# Designing a Minibinder against an NAD(P)H-Dependent Oxidoreductase, Swap by Swap

The target is an NAD(P)H-dependent oxidoreductase from a Verrucomicrobiota bacterium.

Target sequence: MEEPSSEYLIVSGSLRSNSRSRAMAQFLTDCYRSQGIAAQMIDLRSLPLPFCDGEAAYDHESVIAVSKTISSARVVIIATPIYNFDASAALKNLIELTGESWEDKIVGFLCAAGGSASYMSVMSFANSLMLDFRCLIIPRMVYATNEDFSDGQLSSSEVRQRVRALALASTRIRNS

Starting binder sequence: MKPEITRSEFHKILLAAFSTMYSIIEEAEEEGVENIDEVFEEALDKVQELWDEILEDYDVVPDD

Predicted structure:
């Protein structure tokens, strides 16, 4: 009996139609595919989630479904725009809704900043995952700025190589 | 062959490494270092090196 086809999940946290962080997520999907890995993608733009209210929202069918998807993954790579030196509000809402599904995940980050690189910008988010859910955070977080994109795609060879390195790093812990 | 490290042990080591990185960056920011982005990138590279070294030398196993 074959194991599930993908233990790798990519979460795109942008709600924009033309999203740089989603472009990074798509390139990561290609990196995984070149390694024989069929990563699953959740695009928060396409997933109608309620705002977390601490009670009834947890019973929403979309929340239950996405919780199962996250629970099934061993590796979760989060692609997010950087807003106010942090991940998107949509991603924060996802975490609040799905909580314990994040326990013991291996987590990496693809970050799209508007201007200069927003160093440390997702560290508060990463720290919460480390402390609340014991996630192992892959240290090499990939940051990109406007200059790294052309025609809506990730074009910088340096950043593309960093995404490949993240993909490789994500495969090095095999147990869970 | 390879010695083992538990997931909890690896998690604690990484958390300590990230905490050290925060201290280094905070000190550089207080000193007004012109290249703070480079300090962050270098510190993050050090944490990645630790990740790589541990995984090369140890098998990470479930707790208990």
């Amino acid at each position: 009996m074959e194991e599930p086809s993908s233990e790798y999940l990519i979460v795109s946290g942008s709600l924009r139609s033309n999203s740089r962080s989603r472009a990074m997520a798509q390139f990561l999907t290609d990196c995984y595919r070149s390694q024989g890995i069929a990563a699953q993608m959740i695009d928060l733009r396409s997933l109608p989630l309620p705002f977390c209210d601490g009670e009834a929202a947890y019973d929403h069918e979309s929340v239950i479904a996405v919780s199962k998807t996250i629970s099934s993954a061993r590796v979760v790579i989060i692609a997010t725009p950087i807003y106010n030196f942090d991940a998107s509000a949509a991603l924060k809402n996802l975490i609040e809704l799905t909580g314990e599904s994040w326990e013991d995940k291996i987590v990496g980050f693809l970050c799209a900043a508007g201007g200069s690189a927003s160093y440390m910008s997702v560290m508060s988010f990463a720290n919460s995952l480390m402390l609340d859910f014991r996630c192992l955070i892959i240290p090499r977080m990939v940051y990109a700025t406007n200059e790294d994109f052309s025609d809506g795609q990730l074009s910088s060879s340096e950043v593309r190589q960093r995404v490949r390195a993240l993909a490789l790093a994500s495969t090095r812990i095999r147990n869970s | 062959m390879k010695p083992e490290i538990t997931r909890s042990e690896f998690h604690k080591i990484l958390l300590a490494a990230f905490s050290t990185m925060y201290s280094i960056i905070e000190e550089a920011e207080e000193e007004g270092v012109e290249n703070i982005d480079e300090v962050f990138e270098e510190a993050l590279d050090k944490v990645q090196e630790l990740w790589d070294e541990i995984l090369e030398d140890y098998d990470v196993v479930p707790d208990d």

All structures and binding outcomes in these notes come from a computer model's predictions; none has been measured in the laboratory.

## Arg7Lys

The first mutant replaces Arg7, near the start of the binder's helix 1, with lysine. The swap is predicted to be tolerated: affinity stays about the same, and the starting design remains the best design so far. Arg7 hydrogen-bonds to the target's backbone at Asp104, Lys105 and Arg134, and rests against Asp104 and Leu136. Lys7 loses those hydrogen bonds and makes only slight contact with Asp104, Leu136 and Asn175. Lysine keeps the positive charge but has a smaller polar head group, which may be why the contacts thin out. That the outcome hardly moves suggests they contribute little here.

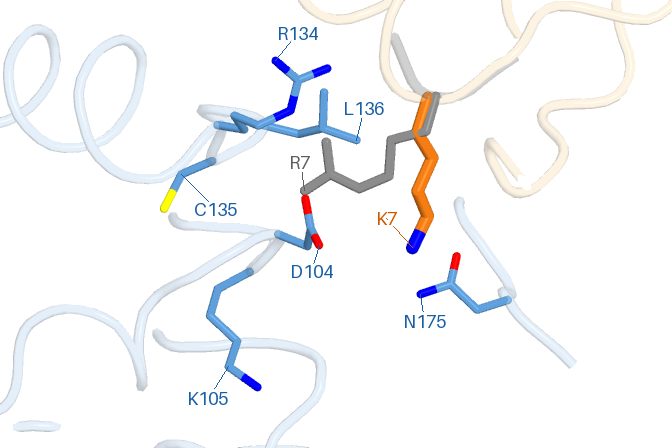
Close-up of Arg7Lys, with the old side chain in gray, the new one in orange and target residues including Asp104, Arg134 and Leu136 in blue. Dashes in these pictures mark polar contacts in a single prediction; the text counts only contacts that most of the models share.

## Phe10Leu and His11Phe

This mutant carries two swaps at neighboring positions in helix 1: Phe10 becomes leucine and His11 becomes phenylalanine. Together they leave predicted affinity about where it was, so the best design so far does not change. Leu10 still packs against the target's Leu136 and Ile173, as Phe10 does. His11 hydrogen-bonds to the backbone of Met130 and packs on Arg134 and Leu136; Phe11 gives up the hydrogen bond but covers Met130, Arg134, Cys135 and Leu136. A plausible reading is that added greasy contact offsets the lost polar one. Because the swaps are made together, their separate effects remain unknown.

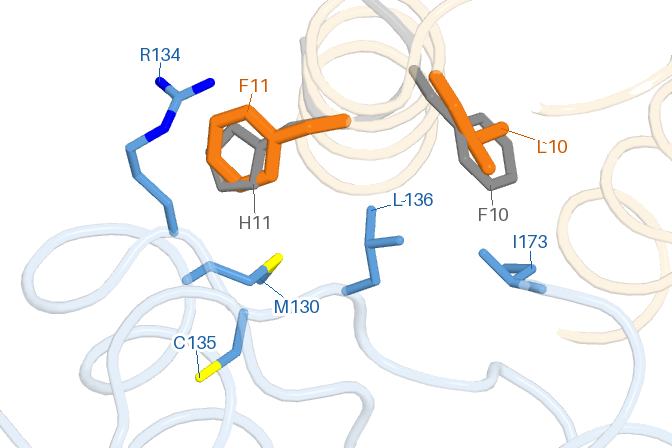
Close-up of His11Phe and Phe10Leu beside target residues Met130, Arg134, Leu136 and Ile173.

## Phe18Tyr and Asp59Glu

Two swaps again: Phe18, in the middle of helix 1, becomes tyrosine, and Asp59, in a short strand near the binder's end, becomes glutamate. Predicted affinity increases, and this mutant becomes the best design so far. Phe18 packs on the target's Met123, Met130, Ile137 and Pro139. Tyr18 keeps the first three contacts, loses the one with Pro139, and adds a hydrogen bond to the backbone of Ile137. Asp59 has no steady target contact, and Glu59 only grazes Arg174 and Ser176. Tyrosine keeps the aromatic ring and adds a hydroxyl, so it is the likelier source of the gain, but this mutant alone cannot separate the two swaps.

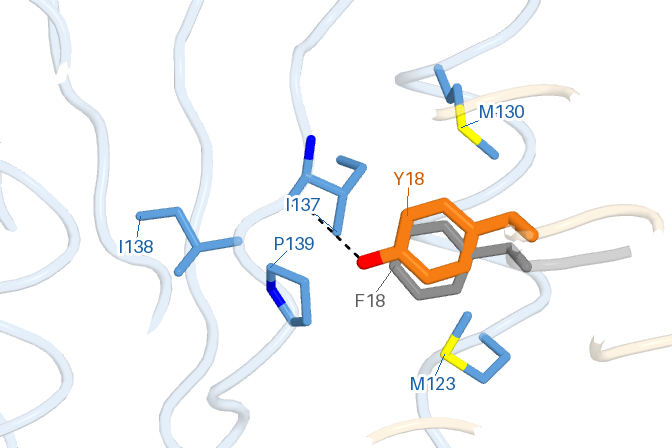
Close-up of Phe18Tyr beside target residues Met123, Met130, Ile137 and Pro139.

## Tyr22Phe

Tyr22 lies one helical turn after Tyr18, and here it becomes phenylalanine. The modelled interaction is neither clearly stronger nor clearly weaker, and tyrosine stays in the best design so far. Tyr22 packs on the target's Met123 and hydrogen-bonds to that residue's backbone. Phe22 keeps the packing but, lacking the hydroxyl, loses the hydrogen bond. The ring contact seems to be enough to hold the prediction steady.

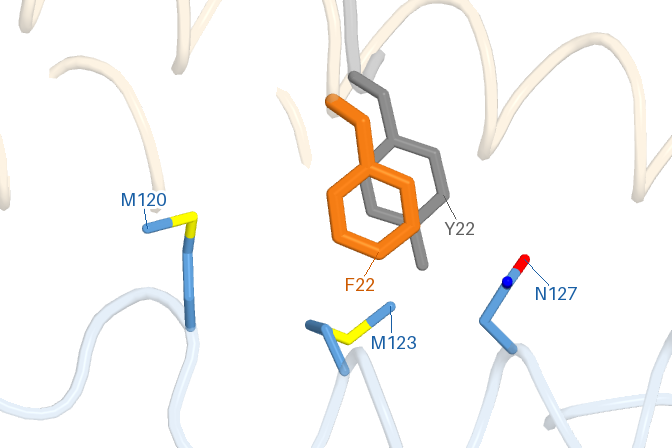
Close-up of Tyr22Phe beside target residues Met120, Met123 and Asn127.

## Leu44Ile

Attention moves to helix 2, where Leu44 faces the target's Pro139. Replacing it with isoleucine is predicted to be tolerated, with no real change in affinity, and the best design so far keeps leucine. Both side chains pack on Pro139, as might be expected of two hydrophobic groups of the same size. Nearby, the salt bridge to the target's Arg140 passes from the binder's Asp52 to its Asp45, while His11 and Tyr18 gain contacts with Met130 and Pro139. None of this shifts the outcome noticeably.

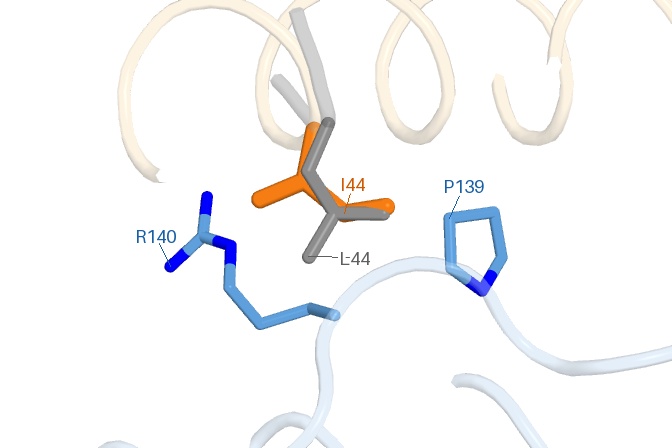
Close-up of Leu44Ile beside target residues Pro139 and Arg140.

## Ile36Glu

Ile36 sits at the start of helix 2, and this mutant gives it a negatively charged glutamate. Predicted binding holds level, so isoleucine is retained. In the best design so far, Ile36 makes no steady contact with the target, and neither does Glu36. With little at stake on either side of the swap, a neutral result is unsurprising.

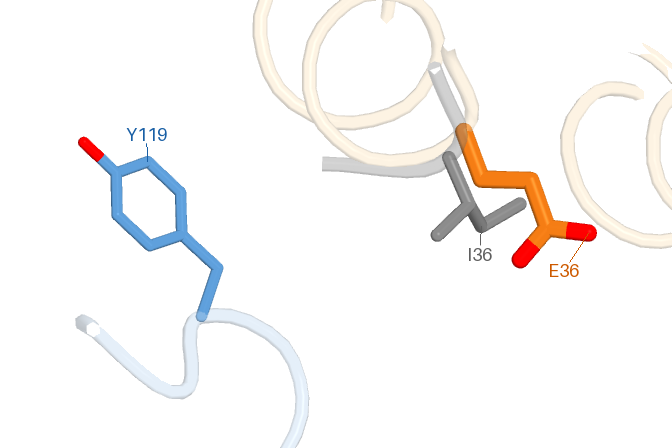
Close-up of Ile36Glu beside the target's Tyr119.

## Tyr18Ile

Back in helix 1, Tyr18 is replaced by isoleucine. This is predicted to be severely damaging: affinity falls far below that of the best design so far, which keeps its tyrosine. Tyr18 packs on the target's Met123, Met130 and Ile137 and hydrogen-bonds to the backbone of Ile137. With Ile18, the model no longer settles on a reliable placement of the binder, so there are no new contacts to compare. Isoleucine is hydrophobic, but it has neither an aromatic ring nor a hydroxyl, and that loss probably matters here.

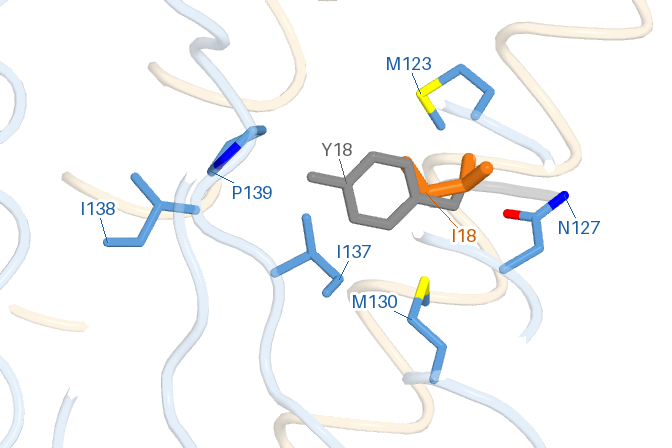
Close-up of Tyr18Ile beside target residues Met123, Met130, Ile137 and Pro139.

## Gln48Glu

Gln48, in helix 2, lies against the target's Pro139 and Arg140. Making it glutamate leaves predicted affinity essentially unchanged, and glutamine stays. Gln48 hydrogen-bonds to the backbone of Arg140; Glu48 instead forms a salt bridge with that arginine, while the packing on both residues persists. Opposite charges attract, yet the new salt bridge brings no visible advantage, perhaps because it only replaces an interaction that is already there.

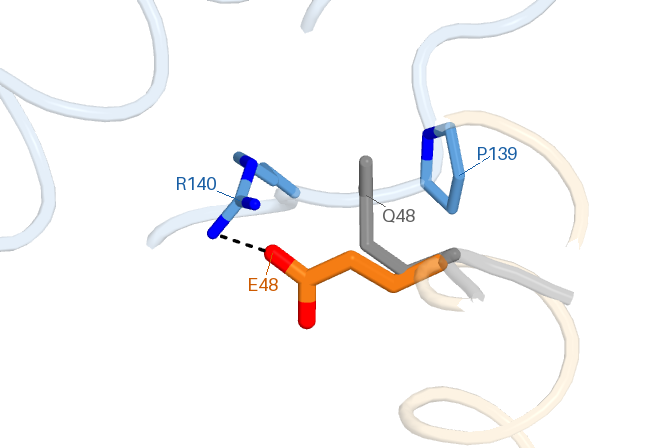
Close-up of Gln48Glu beside target residues Pro139 and Arg140.

## Glu59Ala

This mutant trims Glu59, in the strand near the binder's end, to alanine. The swap is predicted to be tolerated, with affinity about the same, so glutamate stays in the best design so far. Glu59 only brushes the target's Arg174 and Ser176, and Ala59 has no steady contact at all. Position 59 therefore appears to matter little, which makes Tyr18 the stronger candidate for the earlier gain, though still not a proven one.

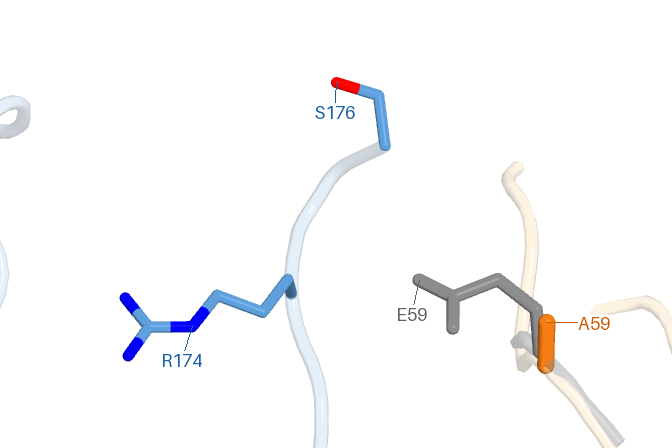
Close-up of Glu59Ala beside target residues Arg174 and Ser176.

## Arg7Gln

Position 7 returns, this time with arginine replaced by uncharged glutamine. Once more the modelled interaction is about as strong as before, and Arg7 is kept. Gln7 retains the hydrogen bond to the backbone of the target's Asp104 and the packing on Leu136, but loses the hydrogen bond to the backbone of Arg134 and the packing on Asp104. Like lysine before it, glutamine suggests that this position does not depend on arginine's full set of contacts.

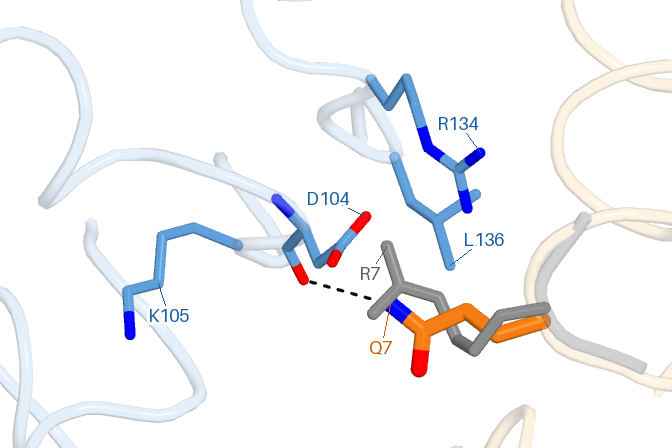
Close-up of Arg7Gln beside target residues Asp104, Lys105, Arg134 and Leu136.

## Gln48Arg

At position 48 in helix 2, glutamine now becomes arginine. The swap is predicted to improve binding, and the mutant becomes the best design so far. Arg48 still packs on the target's Pro139 and Arg140, but its hydrogen bond goes to the backbone of Pro139 rather than that of Arg140. It also sits close to Arg140, a like charge that would normally be unfavorable. Elsewhere, Tyr18 reaches Pro139 and Met141, Leu44 reaches Met141, and Tyr22 loses its hydrogen bond to the backbone of Met123. The extra packing may outweigh the repulsion, but the contacts do not settle the matter.

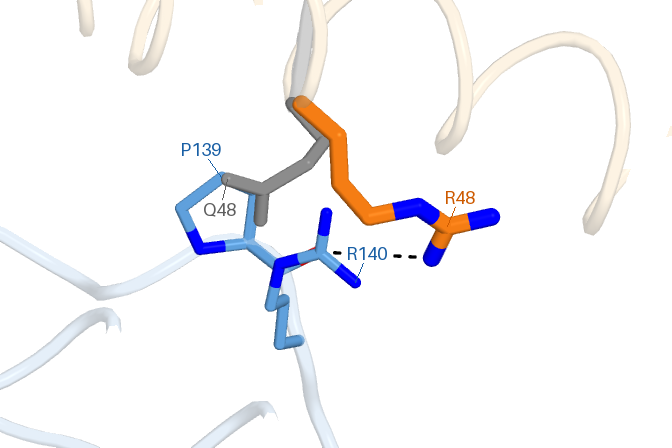
Close-up of Gln48Arg beside target residues Pro139 and Arg140.

## Val60Ile

Val60, in the binder's short final strand, becomes the slightly larger isoleucine. Predicted affinity barely moves, and valine remains. Val60 packs on the target's Ile173; Ile60 gives that up and makes only faint contact with Asn175. Extra bulk does not bring extra packing here, and the lost contact seems to carry little weight.

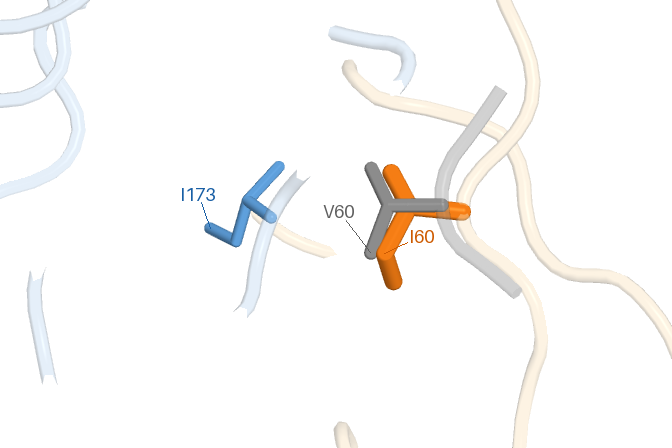
Close-up of Val60Ile beside the target's Ile173.

## Leu44Ile, with Arg48 in Place

The earlier swap at position 44 is repeated, now in a design that carries Arg48. Again it is predicted to be tolerated without a clear gain or loss, and leucine stays. Leu44 packs on the target's Pro139 and Met141, whereas Ile44 keeps only Pro139. Tyr22 regains its hydrogen bond to the backbone of Met123, which may help to balance the account.

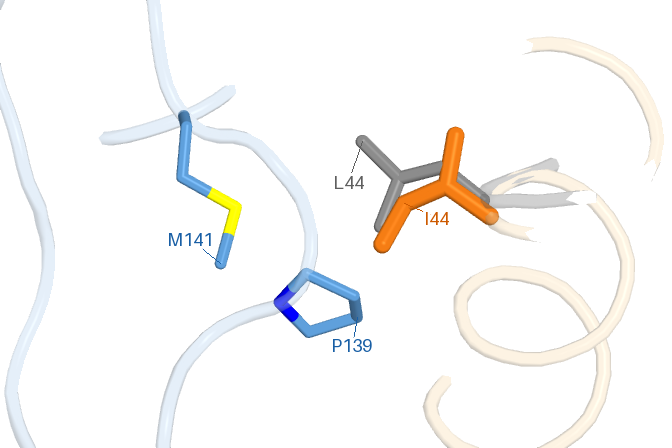
Close-up of Leu44Ile beside target residues Pro139 and Met141.

## Tyr18Leu

Here Tyr18 gives way to leucine, another aliphatic side chain. The modelled interaction becomes far weaker, and the best design so far retains tyrosine. Tyr18 packs on the target's Met123, Met130, Ile137, Pro139 and Met141 and hydrogen-bonds to the backbone of Ile137. Leu18 keeps only Met123 and Met130. Like isoleucine, it lacks both ring and hydroxyl, which fits the similar result. The binder's Leu14 also loses its packing on Leu136, while Tyr22's regained hydrogen bond to the backbone of Met123 does not rescue the mutant.

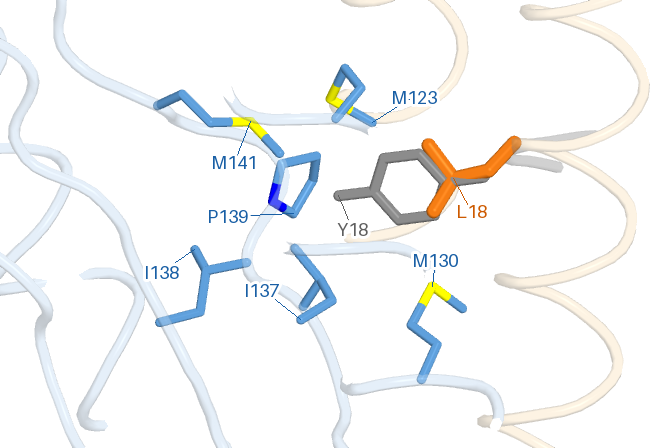
Close-up of Tyr18Leu beside target residues Met123, Met130, Ile137, Pro139 and Met141.

## Ile36Met

At the start of helix 2, Ile36 becomes methionine. Predicted affinity is about the same, so isoleucine is kept. In this version of the design Ile36 does pack on the target's Tyr119, and Met36 does so too. One hydrophobic side chain stands in for another, and the prediction registers no clear difference.

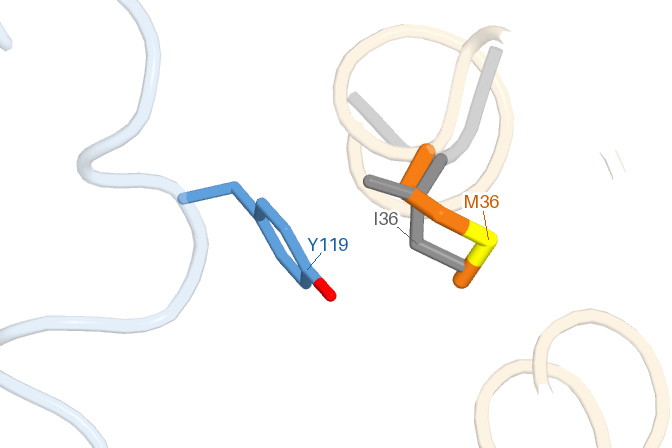
Close-up of Ile36Met beside the target's Tyr119.

## Glu56Asp

Near the end of helix 2, Glu56 is shortened to aspartate, with its negative charge unchanged. Predicted affinity increases, and Asp56 enters the best design so far. Glu56 only skims the target's Arg172, while Asp56 forms a salt bridge with it. The attraction between opposite charges is a likely reason for the gain, which comes even though the binder's Asp37 loses its packing on Tyr119.

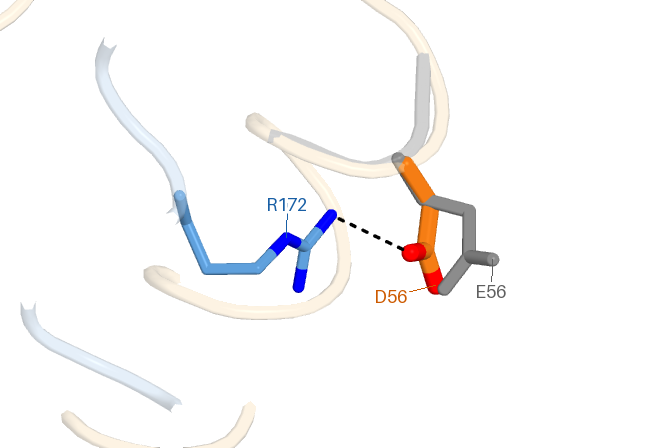
Close-up of Glu56Asp beside the target's Arg172.

## Leu44Gln

Position 44 changes character in this mutant, from hydrophobic leucine to polar glutamine. The swap is predicted to be advantageous, and the mutant becomes the best design so far. Leu44 packs on the target's Pro139 and Met141. Gln44 keeps both contacts, adds packing on Arg140, and hydrogen-bonds to the backbone of Arg140 and Met141. Its polar group, absent from leucine and isoleucine, probably accounts for the benefit. Contacts also shift in helix 1: Tyr22 gains a hydrogen bond to Ser124, while Tyr18 lets go of Met123 and Met141.

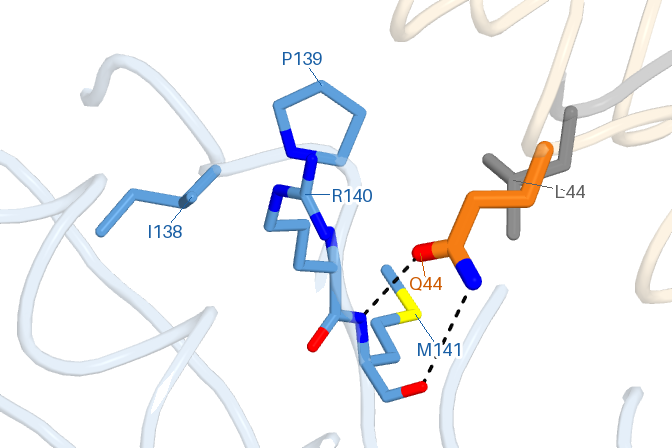
Close-up of Leu44Gln beside target residues Pro139, Arg140 and Met141.

## Glu29Phe

Glu29, toward the end of helix 1, is replaced by phenylalanine. This is predicted to be highly damaging, and glutamate stays. Glu29 hydrogen-bonds to the backbone of the target's Tyr119 and packs on Met120. Phe29 packs on Tyr119 but cannot make that side-chain hydrogen bond, a likely part of the loss. Tyr22 also loses its contact with Met120 and its hydrogen bond to Ser124, and His11 its packing on Met130.

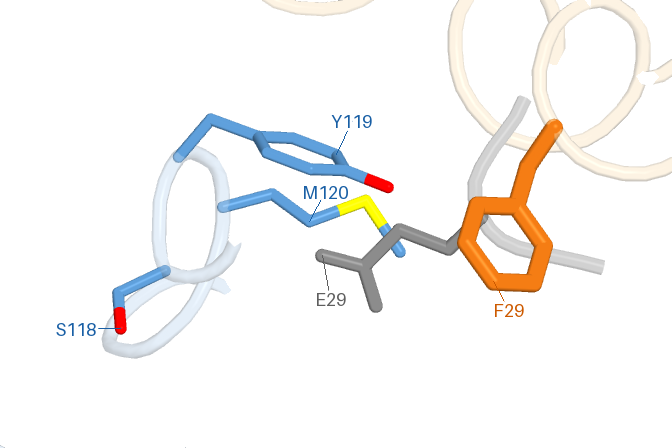
Close-up of Glu29Phe beside target residues Ser118, Tyr119 and Met120.

## The Final Design

The overall best is the mutant that gains Gln44, on top of Tyr18, Glu59, Arg48 and Asp56. Its predicted affinity is far higher than that of the starting design.

Final binder sequence: MKPEITRSEFHKILLAAYSTMYSIIEEAEEEGVENIDEVFEEAQDKVRELWDEILDDYEVVPDD

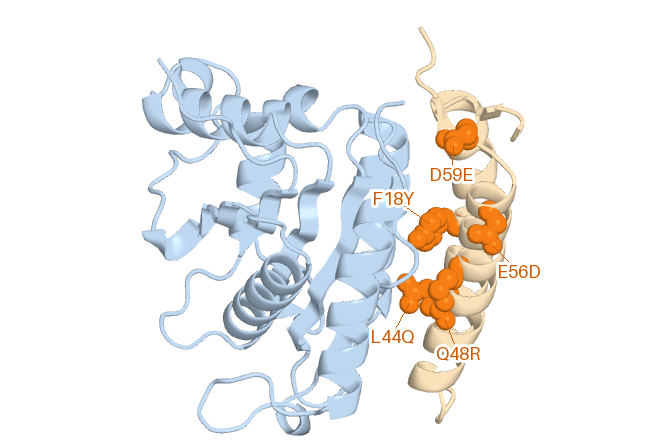
The whole final complex, with the target in pale blue, the binder in pale orange and the side chains that differ from the start shown as orange spheres.

## What This Target Wants from a Binder

The predictions favor a binder whose two helices combine hydrophobic packing with well-placed polar groups. Position 18 is the most demanding in helix 1. It wants an aromatic side chain, preferably tyrosine, against Met130, Ile137 and Pro139; isoleucine and leucine are both predicted to be severely damaging. The advantage of tyrosine over phenylalanine is likely but unproven, since that swap came together with one at position 59. Position 29 favors glutamate, which hydrogen-bonds to the backbone of Tyr119, and phenylalanine is best avoided there.

In helix 2, position 44 favors glutamine, which can both pack and hydrogen-bond along Pro139, Arg140 and Met141; leucine and isoleucine are workable but weaker choices. Position 48 favors arginine over glutamine or glutamate, although its nearness to Arg140 leaves the reason uncertain. Position 56 favors aspartate, whose negative charge pairs with Arg172.

Other positions are more forgiving. The swaps tried at 7, 22, 36 and 60 make little difference, as does alanine at 59, and the joint change at 10 and 11 is tolerated as a pair. The broader lesson is to judge a contact by its predicted effect: a lost hydrogen bond can cost almost nothing, and a new salt bridge can add nothing.